User: The target is a type II secretion system protein from Herbaspirillum, possibly just one domain of it. The binder is an antibody Fv.

Target: MIIALSGMVLAGAGVVWSTTLQREKEEELLAIGQEVRAAIAQYYLRTPGTIKRYPPNLDALLLDSRQAAVTRHLRKIYRDPITGKANWGLISSPDGGVMGIYSLSDRAPIRRSFDGAELDLNRRKKYSDWHFQYVPNVPAFIEK

Starting design: VH: QVQLVQSGAELKKPGASVKLSCKASGYTYADDIVSWVKQATGQGLEWIGEIILLFDDTYYNEKFKGRATLTADKSTSTAYMELRSLRSEDSAVYFCARIEVPLEREIWGTGTTVTVSS VL: DIQMTQSPSSLSASVGDRVTITCKASDHIYKYLAWYQQKPGQAPRLLISGASTLQTGVPSRFSGSGTGKDYTLTISSLQPEDFATYYCQQNYVNPVTFGGGTKVEIK

In silico complex, binder last:
Amino acid sequence: MIIALSGMVLAGAGVVWSTTLQREKEEELLAIGQEVRAAIAQYYLRTPGTIKRYPPNLDALLLDSRQAAVTRHLRKIYRDPITGKANWGLISSPDGGVMGIYSLSDRAPIRRSFDGAELDLNRRKKYSDWHFQYVPNVPAFIEK
Amino acid sequence: QVQLVQSGAELKKPGASVKLSCKASGYTYADDIVSWVKQATGQGLEWIGEIILLFDDTYYNEKFKGRATLTADKSTSTAYMELRSLRSEDSAVYFCARIEVPLEREIWGTGTTVTVSS
Amino acid sequence: DIQMTQSPSSLSASVGDRVTITCKASDHIYKYLAWYQQKPGQAPRLLISGASTLQTGVPSRFSGSGTGKDYTLTISSLQPEDFATYYCQQNYVNPVTFGGGTKVEIK
């Protein structure tokens, strides 16, 4: 009797702990994705002159020497918290560089509802559908 | 279409300063970047520097470092380039160019002639 | 600094001629290369970015090519409005640098 009850309690606690851990990793994925997106935007906008380019690869974000002062747009290539690996899916830009990343995991996200800048992540069925990419935004029109 | 209206011609003496303006007449974007280019009479083009309006960051050609200052007033859509300690070799036409980053469209001003003579 | 050596410095051509202008960088610029057109008393006009990408509103008779250090602007059939000075520009590293220019004159 006691062993069977302890087994049911441990199984229930294991499910709650597993779901909590996935939510923490998922929030970490979202934070990393936005940091990488911001780093890509920085690299693009800081291209010398008026003609802008995306980074040729993720490593270019770690050390950008195109301007007079060297810039690190990203401290490191983070591990994907869902897969545990430093391997990311890459989103190709029109100029042949990298405009974004995605997790290589096909696991279903727990969080399905997003707003604001993350609205395009709404209702995605797998982590590999969560694309963290920089595309220059067209602002609202303002009459001068 | 946006137009860049630059300030009028300047006549200066060596050692003086000049502050040139570049006003966008029309719609502008927060992401825009303004670049400045020098062209001496009958000569090629020389890049001075740029200002990234979104971050309020500036980058300079080392050749103009310490003498050129790029600023902007976002409320009037006007970029400025100040050049100090003027020399005769600073006599040139100075252009501003704006990149509308969301549209990938480059727009040039009409140029401002600066003449430095003793 | 990356120096851009443009040739020829000038050329004479007739309407309908094929014109080729070359630009050599002192170091690899990885197609961070643009071509500008400038007419007397006017600001430069961007024709081509990324070595070969034609800008909106630029006639298809203009084309660009090249890789590494060596780049080419070609005008397949010269028109009266094409008589101007052409500049190449690299924007791979600060400072942005331009070629010395190629003046295209009517023969």
């Amino acid at each position: 009797m006691i062993i069977a009850l302890s087994g049911m309690v441990l199984a229930g606690a294991g499910v709650v702990w597993s779901t909590t851990l996935q939510r923490e990793k998922e929030e970490e994925l979202l934070a990393i994705g936005q940091e990488v997106r911001a780093a890509i935007a920085q690299y693009y906008l800081r291209t010398p002159g008026t003609i802008k380019r995306y980074p040729p690869n993720l490593d270019a974000l770690l050390l950008d020497s195109r301007q007079a002062a060297v810039t690190r747009h990203l401290r490191k290539i983070y591990r994907d918290p869902i897969t545990g690996k430093a391997n990311w899916g890459l989103i190709s830009s029109p100029d042949g560089g990298v405009m974004g990343i995605y997790s290589l995991s096909d696991r279903a996200p727990i969080r399905r509802s997003f707003d604001g800048a993350e609205l395009d992540l709404n209702r995605r069925k797998k982590y590999s559908d969560w694309h963290f990419q920089y595309v220059p935004n067209v602002p609202a029109f303002i009459e001068k | 279409q946006v137009q860049l209206v630059q300030s009028g011609a300047e006549l200066k003496k060596p050692g003086a300063s000049v502050k040139l303006s570049c006003k966008a007449s029309g719609y502008t974007y927060a992401d825009d970047i303004v670049s400045w280019v020098k062209q001496a009479t009958g000569q090629g083009l020389e890049w001075i520097g740029e200002i990234i309006l979104l971050f309020d960051d500036t980058y300079y050609n080392e050749k103009f470092k310490g003498r050129a200052t790029l600023t902007a007033d976002k409320s009037t859509s006007t970029a400025y380039m100040e050049l100090r300690s003027l020399r005769s070799e600073d006599s040139a036409v100075y252009f501003c160019a704006r990149i509308e980053v969301p549209l990938e469209r480059e727009i040039w001003g009409t140029g401002t002639t600066v003449t430095v003579s003793s | 600094d990356i120096q851009m050596t443009q040739s020829p410095s000038s050329l004479s051509a007739s309407v309908g001629d094929r014109v080729t202008i070359t630009c050599k960088a002192s170091d690899h610029i990885y197609k961070y290369l643009a071509w500008y057109q400038q007419k007397p008393g006017q600001a430069p006009r961007l024709l081509i970015s990324g070595a070969s990408t034609l800008q909106t509103g630029v006639p298809s008779r203009f084309s660009g090519s090249g890789t590494g250090k060596d780049y080419t602007l070609t005008i397949s059939s010269l028109q009266p409005e094409d008589f101007a000075t052409y500049y190449c520009q690299q924007n791979y590293v600060n400072p942005v640098t331009f070629g010395g220019g190629t003046k295209v004159e009517i023969k």

Where is the site?

Model: It spans the target's helical stretch from A38 to R46, loops at P48–R53 and R66–A68, and Y134 with the loop after it. Numbering runs sequentially along each chain, not by an antibody scheme. The structures are computed rather than measured, so every binding effect is a prediction.

User: VH V101, in CDR-H3, rests against target L45 and P136. True or false: VH V101→P is predicted to favor binding.

Model: True, and it becomes the working design. The proline only grazes P136, and VH P102 leaves N137, but VH D31 gains hydrogen bonds to Y134 and the N137 backbone. Proline may stiffen the loop in a shape that lets neighbors engage.

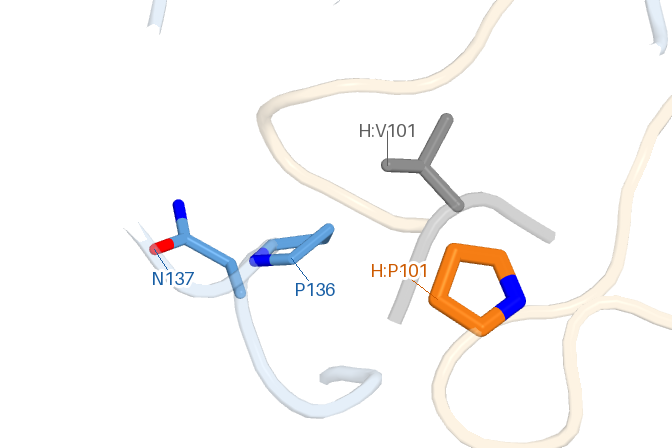
VH V101→P near target P136 and N137, with the old binder overlaid on the new pose (old side chain gray, new orange, target blue). Each close-up shows one of several predicted models, with close polar atoms joined by dashes; a bond that most other predictions lack is treated as absent in the text.

User: VH T28 shares a backbone hydrogen bond with target A140, and VL N91 hydrogen-bonds to R53 and the P48 and I51 backbones. Is VH T28→Y with VL N91→E a predicted gain, loss or neutral?

Model: A gain, and both carry forward. The pose shifts: the tyrosine lies against I142, while the glutamate touches G49 and hydrogen-bonds to the T50 backbone. An acid may suit this positively charged loop, but neither change can be credited alone.

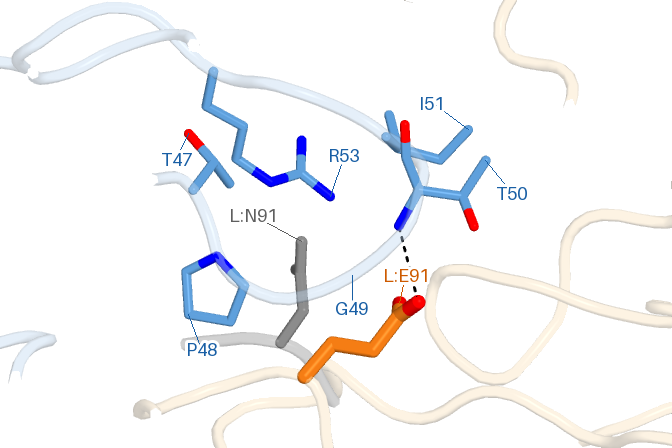
VL N91→E beside target T47 through I51 and R53.

User: VH Y29, in CDR-H1, only brushes target N137 and V138. Which way does VH Y29→F move predicted binding?

Model: Sharply downward, with no reliable pose. Only a hydroxyl is removed, and those faint contacts don't explain the loss.

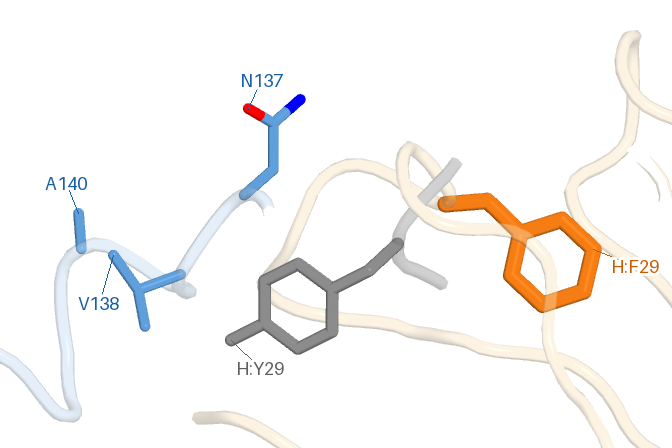
VH Y29→F near target N137, V138 and A140.

User: Framework residue VL S49 touches target I51, and VL P95 grazes A68. Is VL S49→K with VL P95→N predicted to bind worse than the working design?

Model: Yes, far worse, and its placement is uncertain. Lysine may crowd I51, or losing proline may loosen CDR-L3.

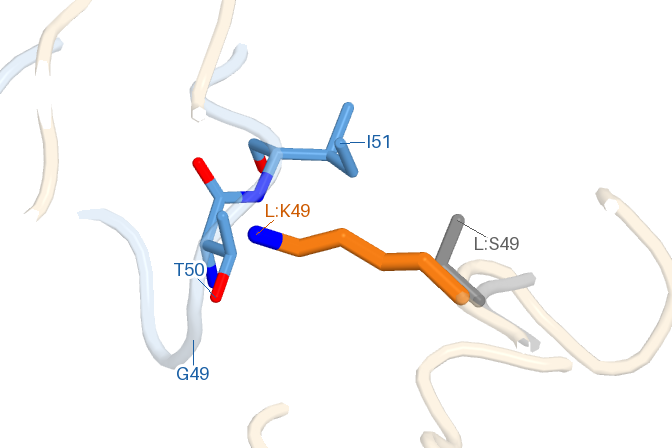
VL S49→K near target G49, T50 and I51, overlaid on the earlier design's pose.

User: VH A30 barely reaches target V138, and VL V96 sits against P48. True or false: VH A30→G with VL V96→L would favor modeled binding.

Model: False; it disfavors it. Glycine keeps no steady contact. Leucine reaches both P48 and G49, but VL N94 loses its hydrogen bond to the R46 backbone. Extra bulk may displace CDR-L3, or glycine may slacken CDR-H1.

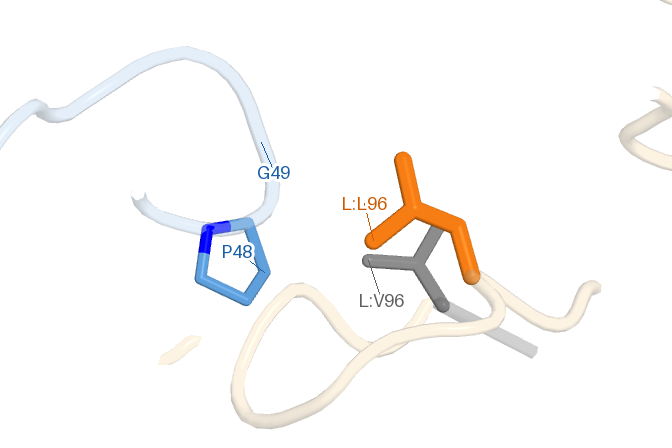
VL V96→L beside target P48 and G49.

User: VH F55 covers target A38, A41 and Q42, and VH E104 touches I51. How would you label VH F55→L with VH E104→K?

Model: A predicted loss. Lysine still touches I51, but leucine keeps only Q42. The broad ring probably covers the helix's small alanines better, though added positive charge near a basic loop could also hurt.

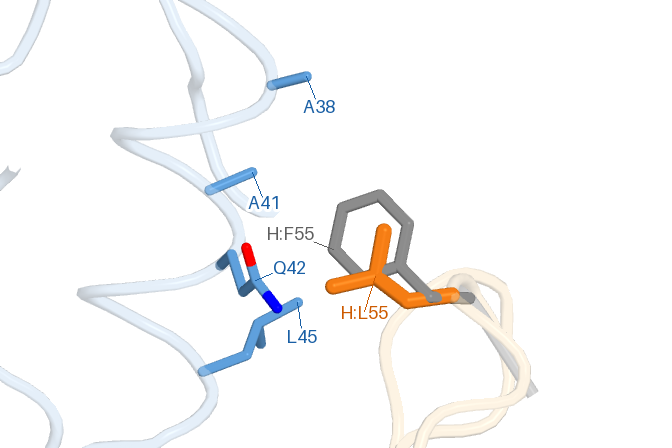
VH F55→L by target A38, A41, Q42 and L45.

User: What direction is expected when VH F55→L, at that same helix, is paired with VL P95→L, at the proline grazing A68?

Model: Steeply downward, with no dependable pose. Both mutants replacing VL P95 fare very poorly, suggesting that it shapes CDR-L3, although it is never changed alone.

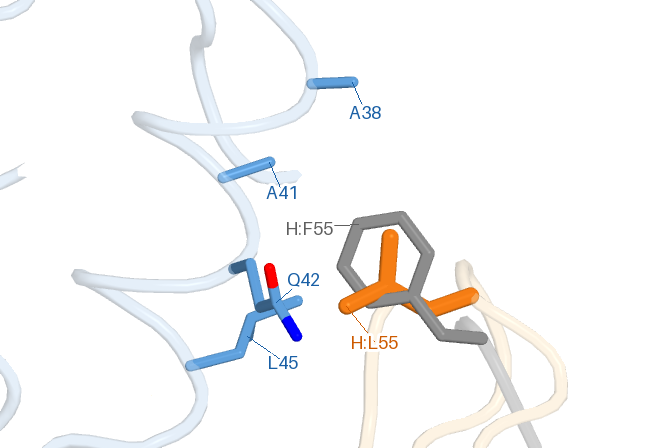
VH F55→L with target A38, A41, Q42 and L45.

User: VH G26 skims target I142. VH D31 touches P136 and hydrogen-bonds to Y134 and the N137 backbone. Is VH G26→W with VH D31→S predicted to be worse?

Model: No, it's comparable, so the working design stays. Tryptophan finds no lasting contact, while serine keeps the aspartate's interactions. Position 31 seems to need hydrogen bonding more than charge.

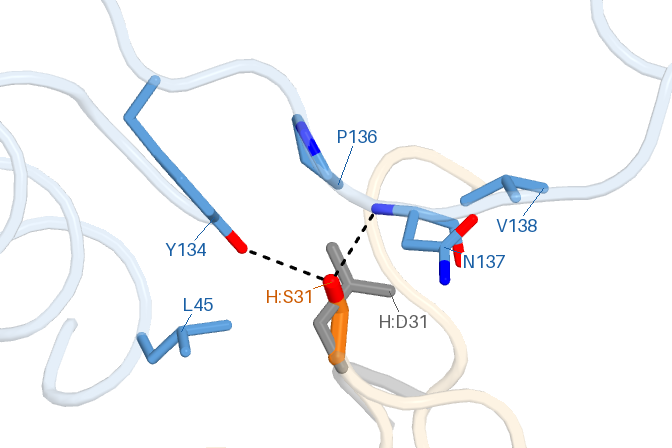
VH D31→S among target L45, Y134, P136, N137 and V138.

User: VH I99 lies against target T50 and K52, and VL V93 against R66. True or false: VH I99→T with VL V93→S should improve predicted binding.

Model: False; it is far worse, and no trustworthy pose emerges. Both changes make a hydrophobic side chain smaller and polar, which probably weakens packing.

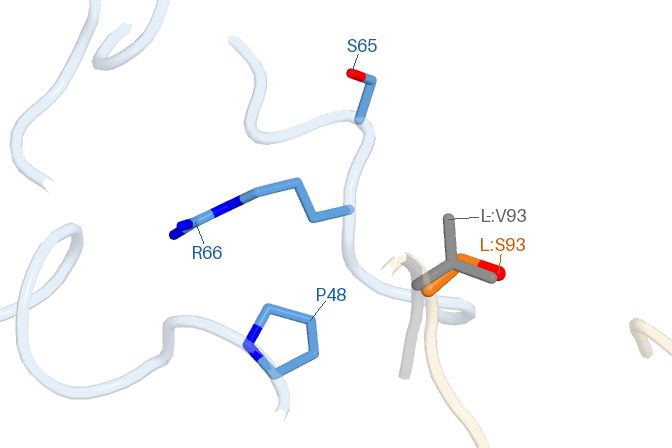
VL V93→S near target P48, S65 and R66, overlaid on the earlier design's pose.

User: Take VH I99→T, at T50 and K52, with VH E104→K, at I51. Gain, loss or neutral?

Model: A large predicted loss, again without a settled pose. VH I99→T is common to this mutant and the previous one, which suggests that isoleucine's nonpolar bulk matters without proving it.

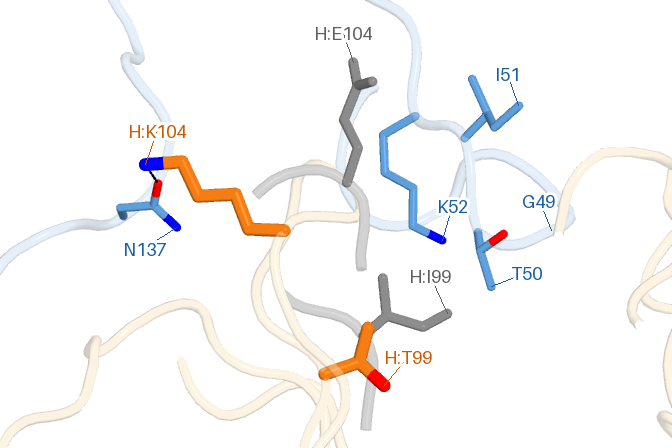
VH I99→T and VH E104→K near target G49 through K52 and N137.

User: Which way does modeled binding go with VL V93→T alone, at the valine touching R66?

Model: There is no real shift, and it isn't kept. Threonine still meets R66, probably because it shares valine's branched shape.

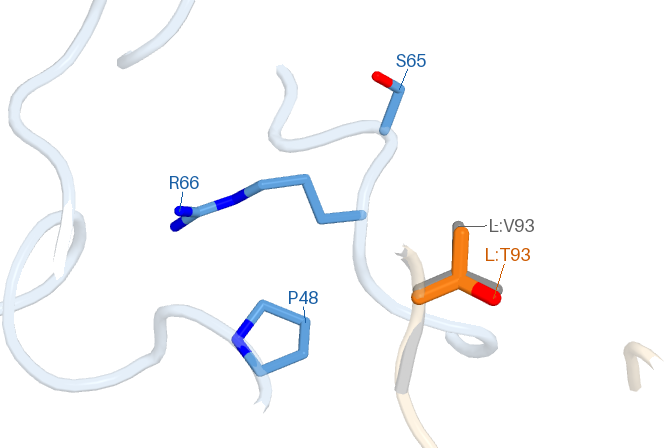
VL V93→T beside target P48, S65 and R66.

User: VH Y28 leans on target I142. Is VH Y28→Q expected to bind worse?

Model: No, about the same, and tyrosine stays. Glutamine only brushes A140 and I142, so the ring's packing appears dispensable.

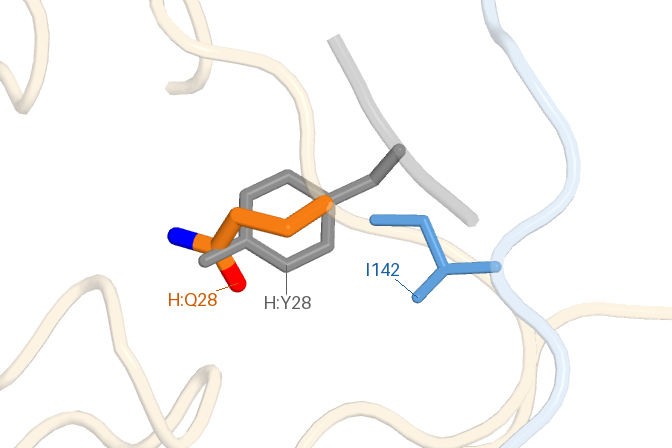
VH Y28→Q near target I142.

User: VL N94 touches target P48 and hydrogen-bonds to Q67 and the backbones of R46, R66 and A68. True or false: VL N94→L is predicted to help binding.

Model: False; it hurts. Leucine packs against P48 and Q67 and keeps the backbone link to R66, but the other hydrogen bonds disappear. Nonpolar contact apparently can't replace the amide here.

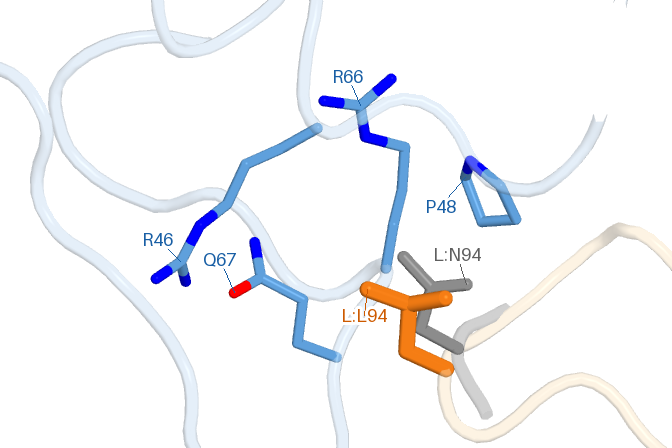
VL N94→L among target R46, P48, R66 and Q67.

User: VH I33 contacts target L45, and VH P102 contacts P136. What is the label for VH I33→V with VH P102→A?

Model: A predicted gain, making this the working design. Both smaller residues keep their partners. VH P101 now reaches L45, VH D31 packs against N137, and VH D57 hydrogen-bonds to Q42, though VL E91 loses G49 and T50. Trimming may allow a closer fit, but the two effects can't be separated.

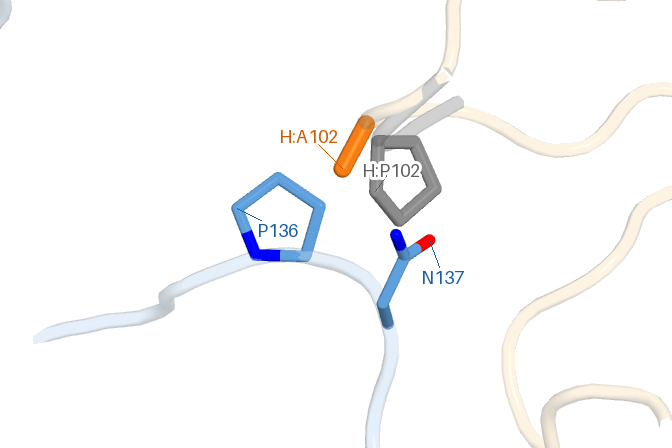
VH P102→A beside target P136 and N137.

User: In this background, VH Y29 still just brushes target N137 and V138. Which direction is predicted for VH Y29→F?

Model: Far downward. Phenylalanine holds no steady contact, and the pose shifts. VH D31 loses its hydrogen bonds to Y134 and N137, and VH E50 its salt bridge to R46. With a similar loss in both backgrounds, the hydroxyl may support the binder's own loop shape.

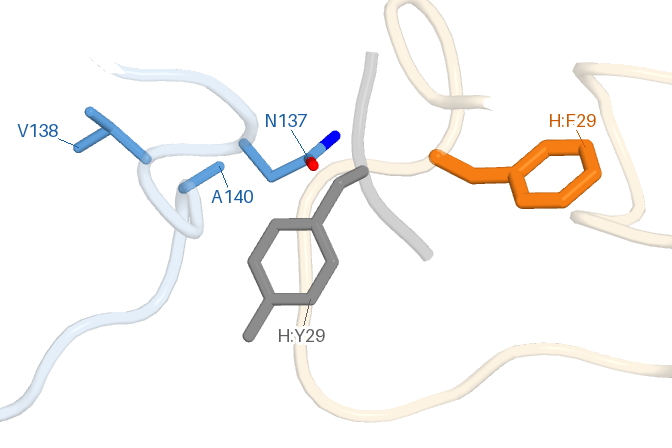
VH Y29→F with target N137, V138 and A140.

User: Which design is best overall?

Model: The one carrying VH T28→Y, I33→V, V101→P and P102→A, plus VL N91→E. It is predicted to bind far better than the start, with a confidently modeled interface.

Final design: VH: QVQLVQSGAELKKPGASVKLSCKASGYYYADDVVSWVKQATGQGLEWIGEIILLFDDTYYNEKFKGRATLTADKSTSTAYMELRSLRSEDSAVYFCARIEPALEREIWGTGTTVTVSS VL: DIQMTQSPSSLSASVGDRVTITCKASDHIYKYLAWYQQKPGQAPRLLISGASTLQTGVPSRFSGSGTGKDYTLTISSLQPEDFATYYCQQEYVNPVTFGGGTKVEIK

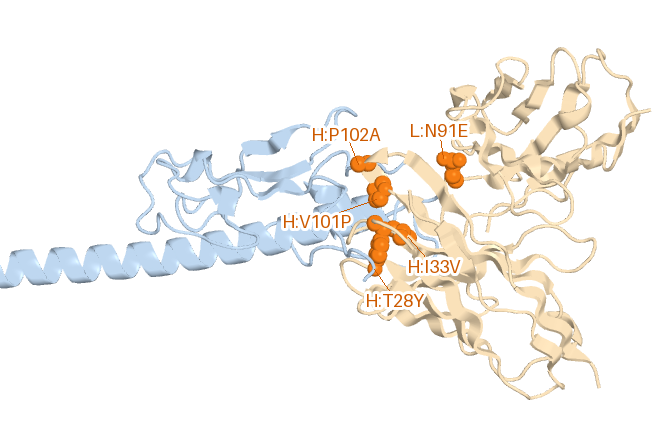
The final complex, with the target pale blue, the binder pale orange, and side chains that differ from the start as orange spheres.

User: What does this target want from a binder?

Model: The predictions favor nonpolar cover for the target's helix: an aromatic VH F55 over A38, A41 and Q42, with compact VH V33 and P101 against L45. Nearby, small VH A102 suits P136, and hydrophobic VH I99 appears to suit T50 and K52.

Polar contacts surround this packing. VH 31 takes aspartate or serine to bond with Y134 and N137, VH E50 pairs with R46, and VL 94 prefers asparagine beside R46 and R66–A68. VL 93 accepts valine or threonine, and VH 28 tyrosine or glutamine.

The predictions most clearly disfavor removing the VH Y29 hydroxyl or putting leucine at VL 94. Evidence from paired changes also argues against threonine at VH 99, leucine at VH 55, replacing VL P95, and adding lysine near target I51.